Side-chain swaps in a minibinder against a probable chorismate pyruvate-lyase

How does a small helical protein settle onto a surface where charged and oily groups lie side by side? Carboxylates are costly to pull out of water, while their nonpolar neighbors gain from being covered. That is the problem at this site on our target, the probable chorismate pyruvate-lyase of Coxiella burnetii.

Here is the target: MKKQLFWAPQNEIPSTLWTANERSWLTHPGSLTQRLRKTTDGQIQHHLLREVFDAPVDEETQLLGISQPELALIREIEWRYFESLWVAGRVVIPKKTLEREGSPLNHIGERSLGDILFANAKFTRGDLEFRQITADHPYYFYVKEIANGSCIWARRSLFYFERDPLLVSEIFSPALFLESSVSND

And here is the starting binder, 64 residues long: DRERFRRFERRLYRLAQKAMRSSGPIRERFARAYKRTLQIYRRGGVSEETEERMIRALEAILAE

A model of the two together, with the target as the first chain:
């Protein structure tokens, strides 16, 4: 069975690797936060798990154009519908981006970053890339208790505050795809 | 009990991942049963025996 084990844009992913519902969620062009709220009639819950300055993983530093030993603000969140994990999120904000004049990123707090990114015209979004996460990838940590050796879809994209980048990565639980299915037979 | 829920959740996610690789009709039937199972569980009062029955019902769909 083929798997998508490297980051690739939508047009490079074989259509047989994901269902229509998976594709719809993963490639969603707008705010994931707004879609989660609409899908759950406002009941989805956002939890900030951790926010610290730390070293990003190697693939992140390459994408962001930062070098060792540069630290970034690492923000880890989850979206749960009741007790069910739907999305795990990881945000990497280089200090340059965080310190840019007028940046709203210094005071995110418990809010969804998506609400900030899509409400401010100074943010632009780069292209989405997709992969399946397996145990050998650092992002597996965020879903290790539910994954049980299987692979899990993730997406990533850069956002830019003016010209300075940040990286948003999201790992999507099968629970989301099953509970959000619109096909009722 | 939080540990009990985590064990139930892990079993559900294993089945969910298998369902995502199933045929369209089986996946759709599984999704409906999965949604109903969670609706019932979220209301509370589900015994361990009922949890096991729910898991077996979901497994049966995947065996078709």
């Amino acid at each position: 069975m083929k798997k998508q084990l490297f980051w690739a844009p939508q047009n490079e992913i074989p259509s047989t690797l994901w269902t229509a519902n998976e594709r719809s969620w993963l490639t969603h062009p707008g705010s994931l936060t707004q879609r989660l709220r609409k899908t759950t009639d406002g009941q989805i819950q956002h939890h900030l798990l951790r926010e610290v300055f730390d070293a990003p993983v190697d693939e992140e530093t390459q994408l962001l154009g930062i070098s060792q030993p540069e630290l970034a603000l690492i923000r880890e969140i989850e979206w749960r519908y009741f007790e069910s994990l739907w999305v795990a999120g990881r945000v990497v904000i280089p200090k340059k981006t965080l310190e840019r004049e007028g940046s709203p990123l210094n005071h995110i707090g418990e809010r969804s970053l998506g609400d900030i990114l899509f409400a401010n015209a100074k943010f632009t979004r780069g292209d989405l890339e997709f992969r399946q996460i397996t145990a050998d990838h650092p992002y597996y940590f965020y879903v290790k208790e539910i994954a049980n050796g299987s692979c899990i879809w993730a997406r990533r994209s850069l956002f830019y505050f003016e010209r300075d980048p940040l990286l948003v990565s999201e790992i999507f639980s099968p629970a989301l795809f099953l509970e959000s299915s619109v096909s009722n037979d | 009990d939080r540990e009990r829920f985590r064990r139930f959740e892990r079993r559900l996610y294993r089945l969910a991942q298998k369902a995502m690789r199933s045929s369209g009709p089986i996946r759709e039937r599984f999704a409906r049963a999965y949604k109903r199972t969670l609706q019932i569980y979220r209301r509370g009062g589900v015994s361990e025996e009922t949890e096991e029955r729910m898991i077996r019902a979901l497994e049966a769909i995947l065996a078709e």

The structures, and every verdict on whether a swap helps, hurts or leaves binding alone, come from computation rather than measurement. Each step alters the best sequence so far, which we call the working design, and is compared with it.

We begin on the binder's first helix with Arg21 to Gln. The arginine only grazes target Ser150. Predicted binding is essentially unchanged, so the working design stays as it is. The glutamine rests against target Met1, apparently trading one marginal contact for another.

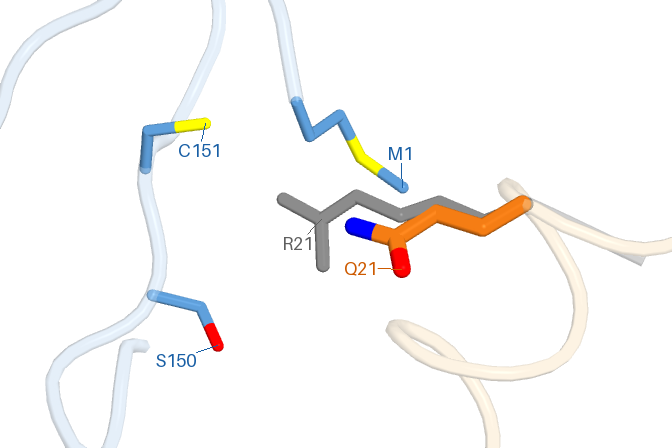
Binder Arg21 to Gln, with the old side chain in gray, the new one in orange, and target Met1, Ser150 and Cys151 in blue. Only one of the repeated predictions is pictured each time, with dashes for its possible hydrogen bonds; only those that persist from model to model count as bonds in the text.

Next door, we try Met20 to Tyr. The methionine lies against target Glu22, Phe177 and Leu178. The swap is computed to be unfavorable, and we keep methionine. The variant cannot be placed reliably, so we can only suggest that a flexible side chain fits this spot better than a broad, rigid ring.

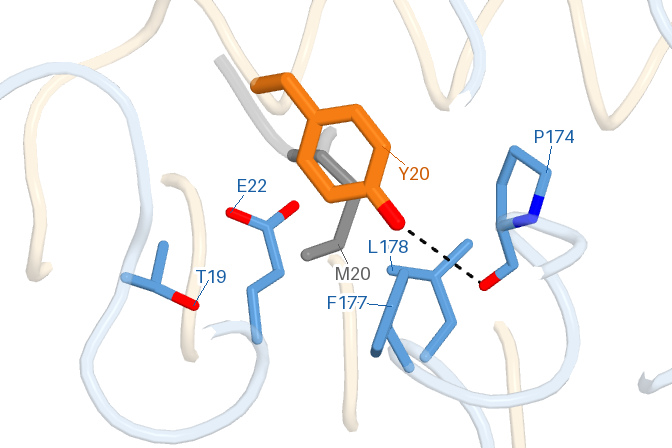
Binder Met20 to Tyr, with target Thr19, Glu22, Pro174, Phe177 and Leu178.

Now we pair Tyr13 to Lys with Arg32 to Lys. The tyrosine hydrogen-bonds to the backbone of target Leu85 and touches Ile146 and Ala175, while Arg32, on the binder's second helix, meets target Asn184. Expected affinity holds about level, and neither swap is kept. The binder shifts, with Lys13 finding no lasting partner and Lys32 keeping the Asn184 contact while adding a backbone hydrogen bond to target Ser181. Either the tyrosine's contacts are dispensable or the other changes make up for them.

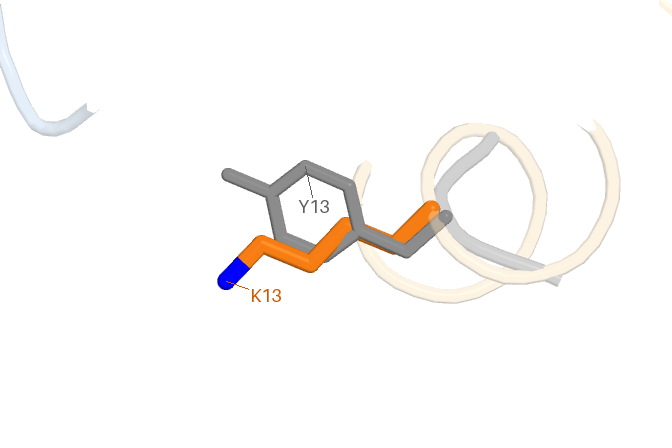
Binder Tyr13 to Lys, with the old binder overlaid on the new pose and no target residue near enough to draw.

The next step combines Tyr13 to Ala with Arg21 to Gln, replacing the ring beside target Leu85, Ile146 and Ala175 and the arginine near target Ser150. The result is a large predicted gain, and both swaps enter the working design. Ala13 touches just Ile146, and Gln21 has no consistent partner. Since the glutamine alone made no difference, the alanine probably accounts for the gain. A methyl group may let the helix sit comfortably against Ile146 in a way that longer side chains do not, even at the price of a hydrogen bond.

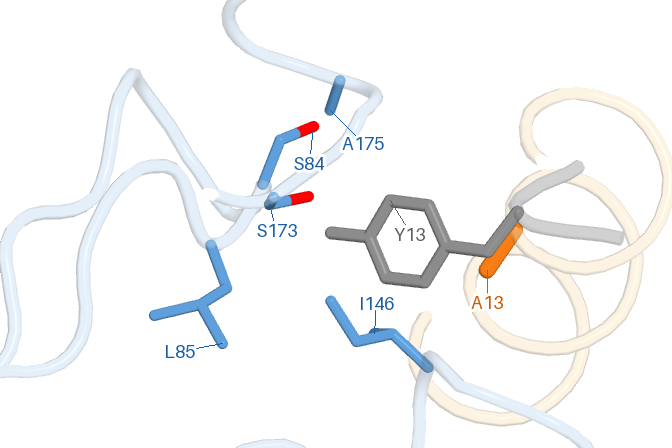
Binder Tyr13 to Ala, with target Ser84, Leu85, Ile146, Ser173 and Ala175.

On the second helix, we take Arg42 to Ser. This arginine lies against target Tyr81 and Phe82, hydrogen-bonds to Ser84 and forms a salt bridge with Glu179. The variant is expected to be a much weaker binder and is set aside. It has no trustworthy pose, but a short, neutral serine presumably cannot span these partners or answer the charge on Glu179.

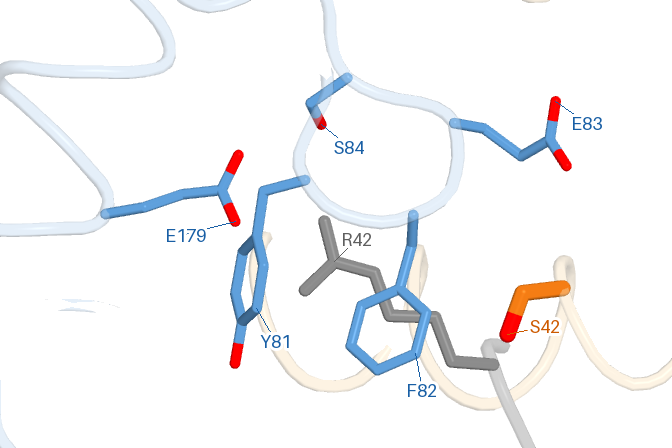
Binder Arg42 to Ser, with target Tyr81, Phe82, Glu83, Ser84 and Glu179.

On the same helix, Tyr34 to Phe removes the hydroxyl from a ring that covers target Ala175, Leu178 and Glu179. The swap is computed to be neutral, so tyrosine stays. Phenylalanine still meets Leu178 and Glu179, while the binder shifts and exchanges some contacts elsewhere. The hydroxyl seems to add little.

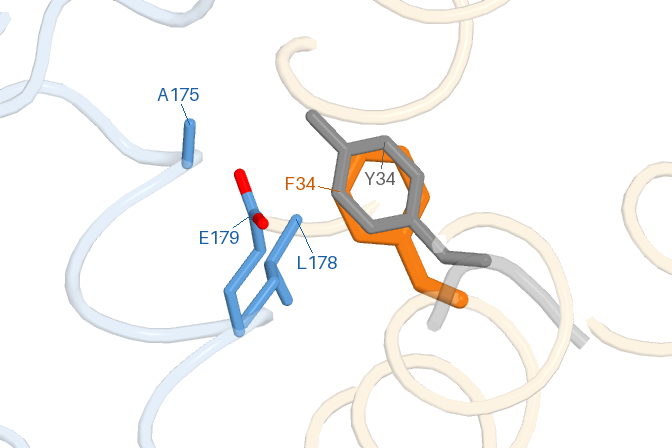
Binder Tyr34 to Phe, with target Ala175, Leu178 and Glu179.

Back on the first helix comes Phe5 to Ala. The phenyl ring leans on target Glu83. This swap is expected to enhance affinity greatly, and we carry it forward. Alanine hardly reaches Glu83, but the neighboring binder Arg6 now forms a salt bridge with that glutamate and also lies against target Arg80. Farther off, binder Arg27 loses touch with target Thr19. A plausible reading is that the oily ring was a poor neighbor for a carboxylate, and that removing it admits a charged partner.

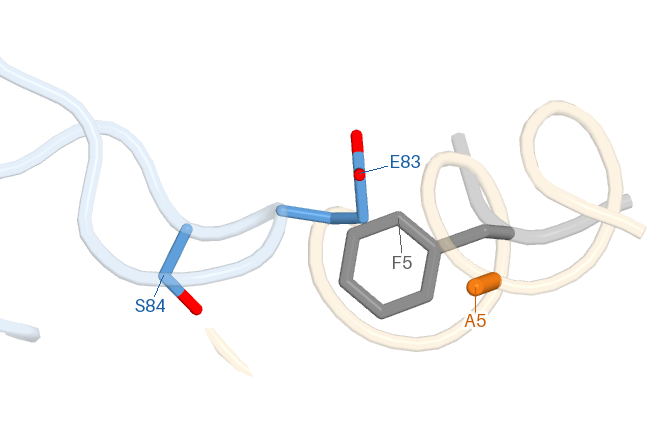
Binder Phe5 to Ala, with target Glu83 and Ser84.

From this working design we try Arg42 to Met. The arginine here contacts target Phe82 and bonds to Ser84 and Glu179. The predicted loss is large, and the swap is dropped. No dependable placement emerges. Methionine offers a long, flexible chain but neither charge nor hydrogen-bond donors, which suggests that nonpolar contact alone is not enough.

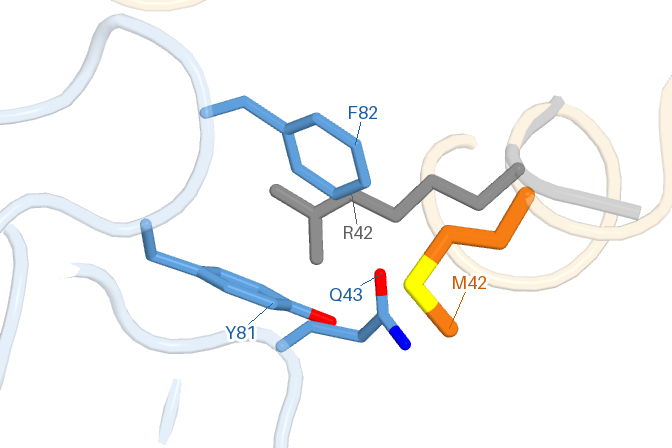
Binder Arg42 to Met, with the old binder overlaid on the new pose, beside target Gln43, Tyr81 and Phe82.

Consider Ala5 to Ser, where the methyl group just brushes target Glu83. Modelled binding is about the same, and alanine remains. Serine makes equally little contact with Glu83, so its hydroxyl appears to have nothing useful to do. Contacts gained elsewhere, including a hydrogen bond from binder Arg14 to target Asn148, bring no clear benefit.

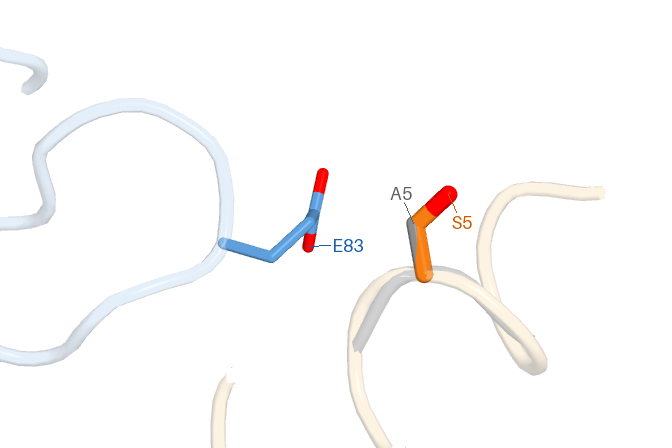
Binder Ala5 to Ser, with target Glu83.

Ala5 to Asn puts an amide in place of that same methyl at the edge of target Glu83. The prediction shows no real change, and we stay with alanine. Asparagine also only skims the glutamate, although binder Arg32 picks up a salt bridge with target Asp185. Alanine, serine and asparagine fare alike, so what probably matters here is the absence of the bulky ring.

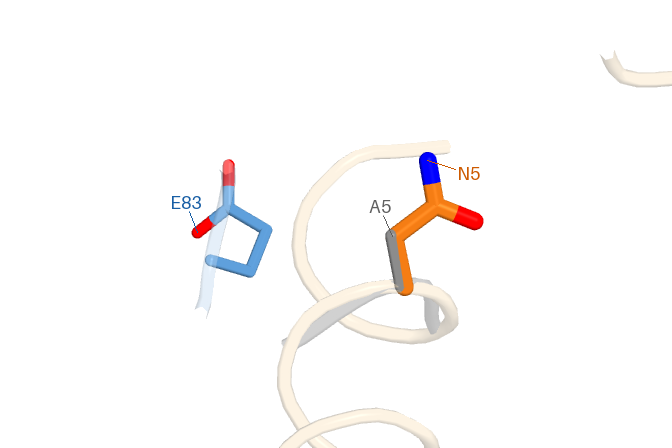
Binder Ala5 to Asn, with target Glu83.

Farther along the helix, we swap Arg14 to Phe. The arginine hydrogen-bonds to the backbone of target Glu145 and Ala147, touches Ile146, and makes a backbone hydrogen bond with Asn148. The swap is expected to reduce affinity and is not kept. Phenylalanine lies against Ala147 and Asn148 and preserves the bond to Asn148, but those to Glu145 and Ala147 are gone. Backbone carbonyls need donors, and a phenyl ring has none, which likely explains the cost.

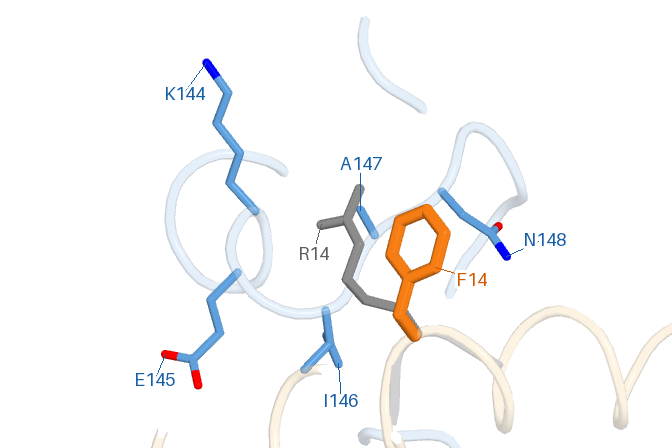
Binder Arg14 to Phe, with target Lys144, Glu145, Ile146, Ala147 and Asn148.

Now take Leu38 to Tyr together with Arg42 to Trp. The leucine rests on target Glu179, which the arginine engages along with Phe82 and Ser84. The pair is computed to be strongly unfavorable, and both swaps are discarded. The binder's position is too uncertain to read contacts from. Losing the arginine could be explanation enough, so we learn little about Tyr38 itself.

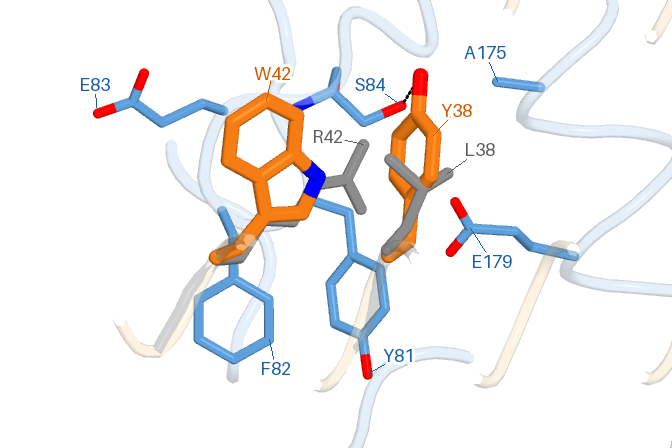
Binder Leu38 to Tyr and Arg42 to Trp, with the old binder overlaid on the new pose, near target Tyr81, Phe82, Ser84, Ala175 and Glu179.

With Arg42 to Lys, we exchange one cation for another at the junction of target Phe82, Ser84 and Glu179. This brings a large predicted loss, so arginine stays. The lysine variant yields no reliable pose, yet the comparison suggests that charge alone is insufficient. Arginine's flat guanidinium can donate hydrogen bonds to separate partners while lying against an aromatic ring, a geometry that lysine's ammonium group cannot easily copy.

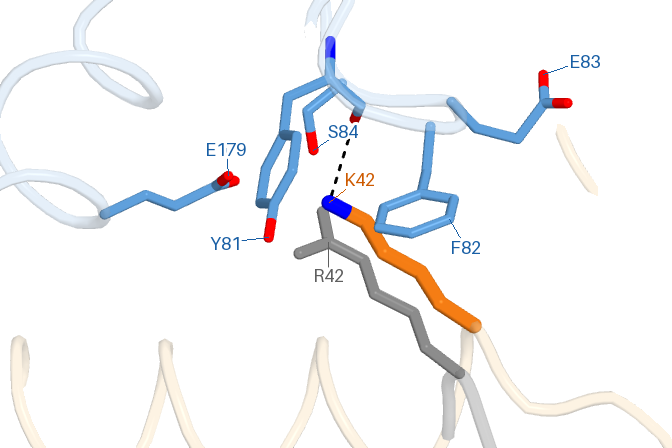
Binder Arg42 to Lys, with target Tyr81, Phe82, Glu83, Ser84 and Glu179.

We turn to Gln17 to Phe, on the first helix. The glutamine sits against target Ser150, Ile152 and Pro174. The variant is expected to be a stronger binder and becomes the working design. Phenylalanine keeps those neighbors and extends to target Ile146 and Ala147, while binder Tyr34 gives up its contact with target Ala175. This patch is largely nonpolar, and the ring probably covers it better than an amide that was making no hydrogen bond to the target in the preceding design.

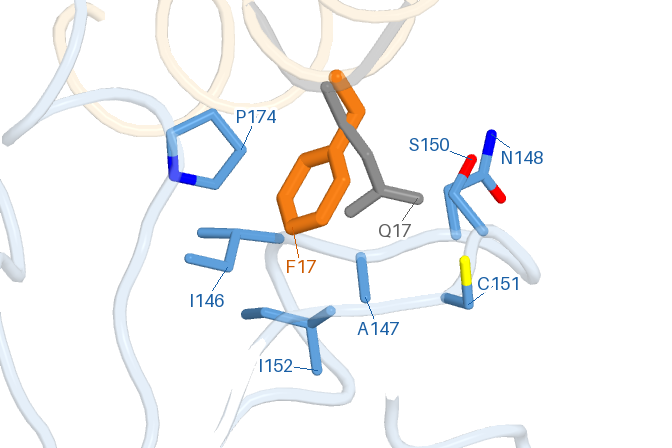
Binder Gln17 to Phe, with target residues including Ile146, Ala147, Ser150, Ile152 and Pro174.

Another step joins Arg14 to Glu with Arg42 to Glu. At this point binder Arg14 bonds to the backbone of target Glu145 and touches Ile146, while binder Arg42 engages target Tyr81, Phe82, Ser84 and Glu179. The combination is expected to reduce affinity sharply, and we keep neither swap. In the shifted complex, Glu14 scarcely reaches Ile146, Glu42 holds on to nothing, and binder Arg2 loses its salt bridge with target Glu83. Repulsion from the target's glutamates is a likely cause, though we cannot divide the loss between the swaps.

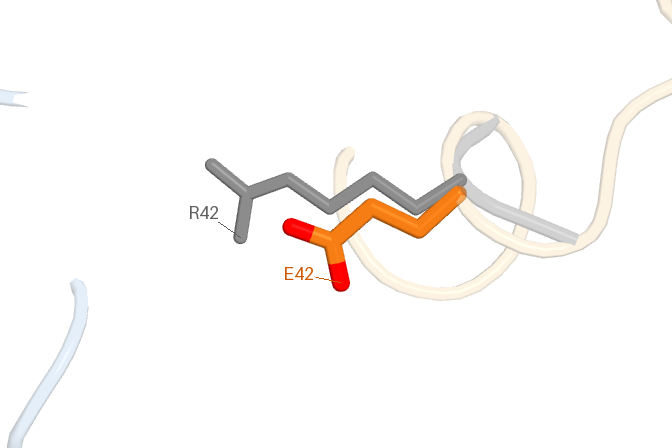
Binder Arg42 to Glu, with the old binder overlaid on the new pose and no target residue within drawing range.

The best design overall therefore carries Phe5 to Ala, Tyr13 to Ala, Gln17 to Phe and Arg21 to Gln, and it is expected to be a much stronger binder than the start.

Its sequence is: DRERARRFERRLARLAFKAMQSSGPIRERFARAYKRTLQIYRRGGVSEETEERMIRALEAILAE

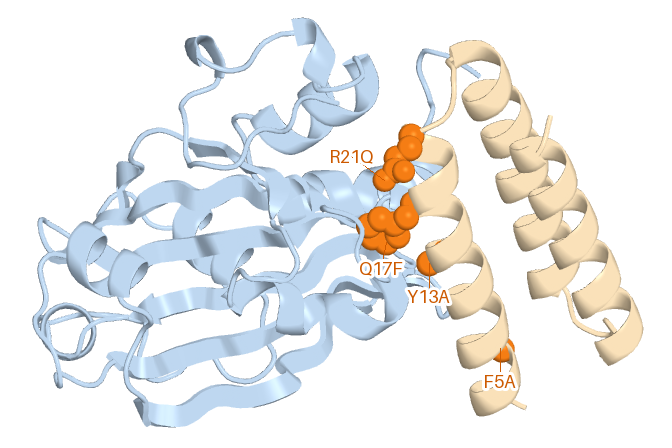
The whole final complex, with the target in pale blue, the binder in pale orange, and side chains that differ from the start as orange spheres.

So what does this target want? Over its nonpolar surface, the predictions favor a small residue at binder position 13, against target Ile146, and an aromatic ring at position 17, reaching across target Ile146, Ile152 and Pro174. Binder Ala16, Met20, Phe30 and Tyr34 gather around target Leu178. Methionine is preferred to tyrosine at position 20, while either tyrosine or phenylalanine serves at 34.

For the polar parts, the predictions favor arginine, above all at binder position 42, where it links target Tyr81, Phe82, Ser84 and Glu179 and where even lysine is no substitute. Arginine also suits position 14, as a donor to the target's backbone. A modest side chain at position 5 appears to leave target Glu83 available to binder Arg2 and Arg6, whereas position 21 seems to matter little. The things to avoid, by these predictions, are bulky rings at binder positions 5, 13, 14 and 20, acidic residues at 14 and 42 together, and giving up Arg42.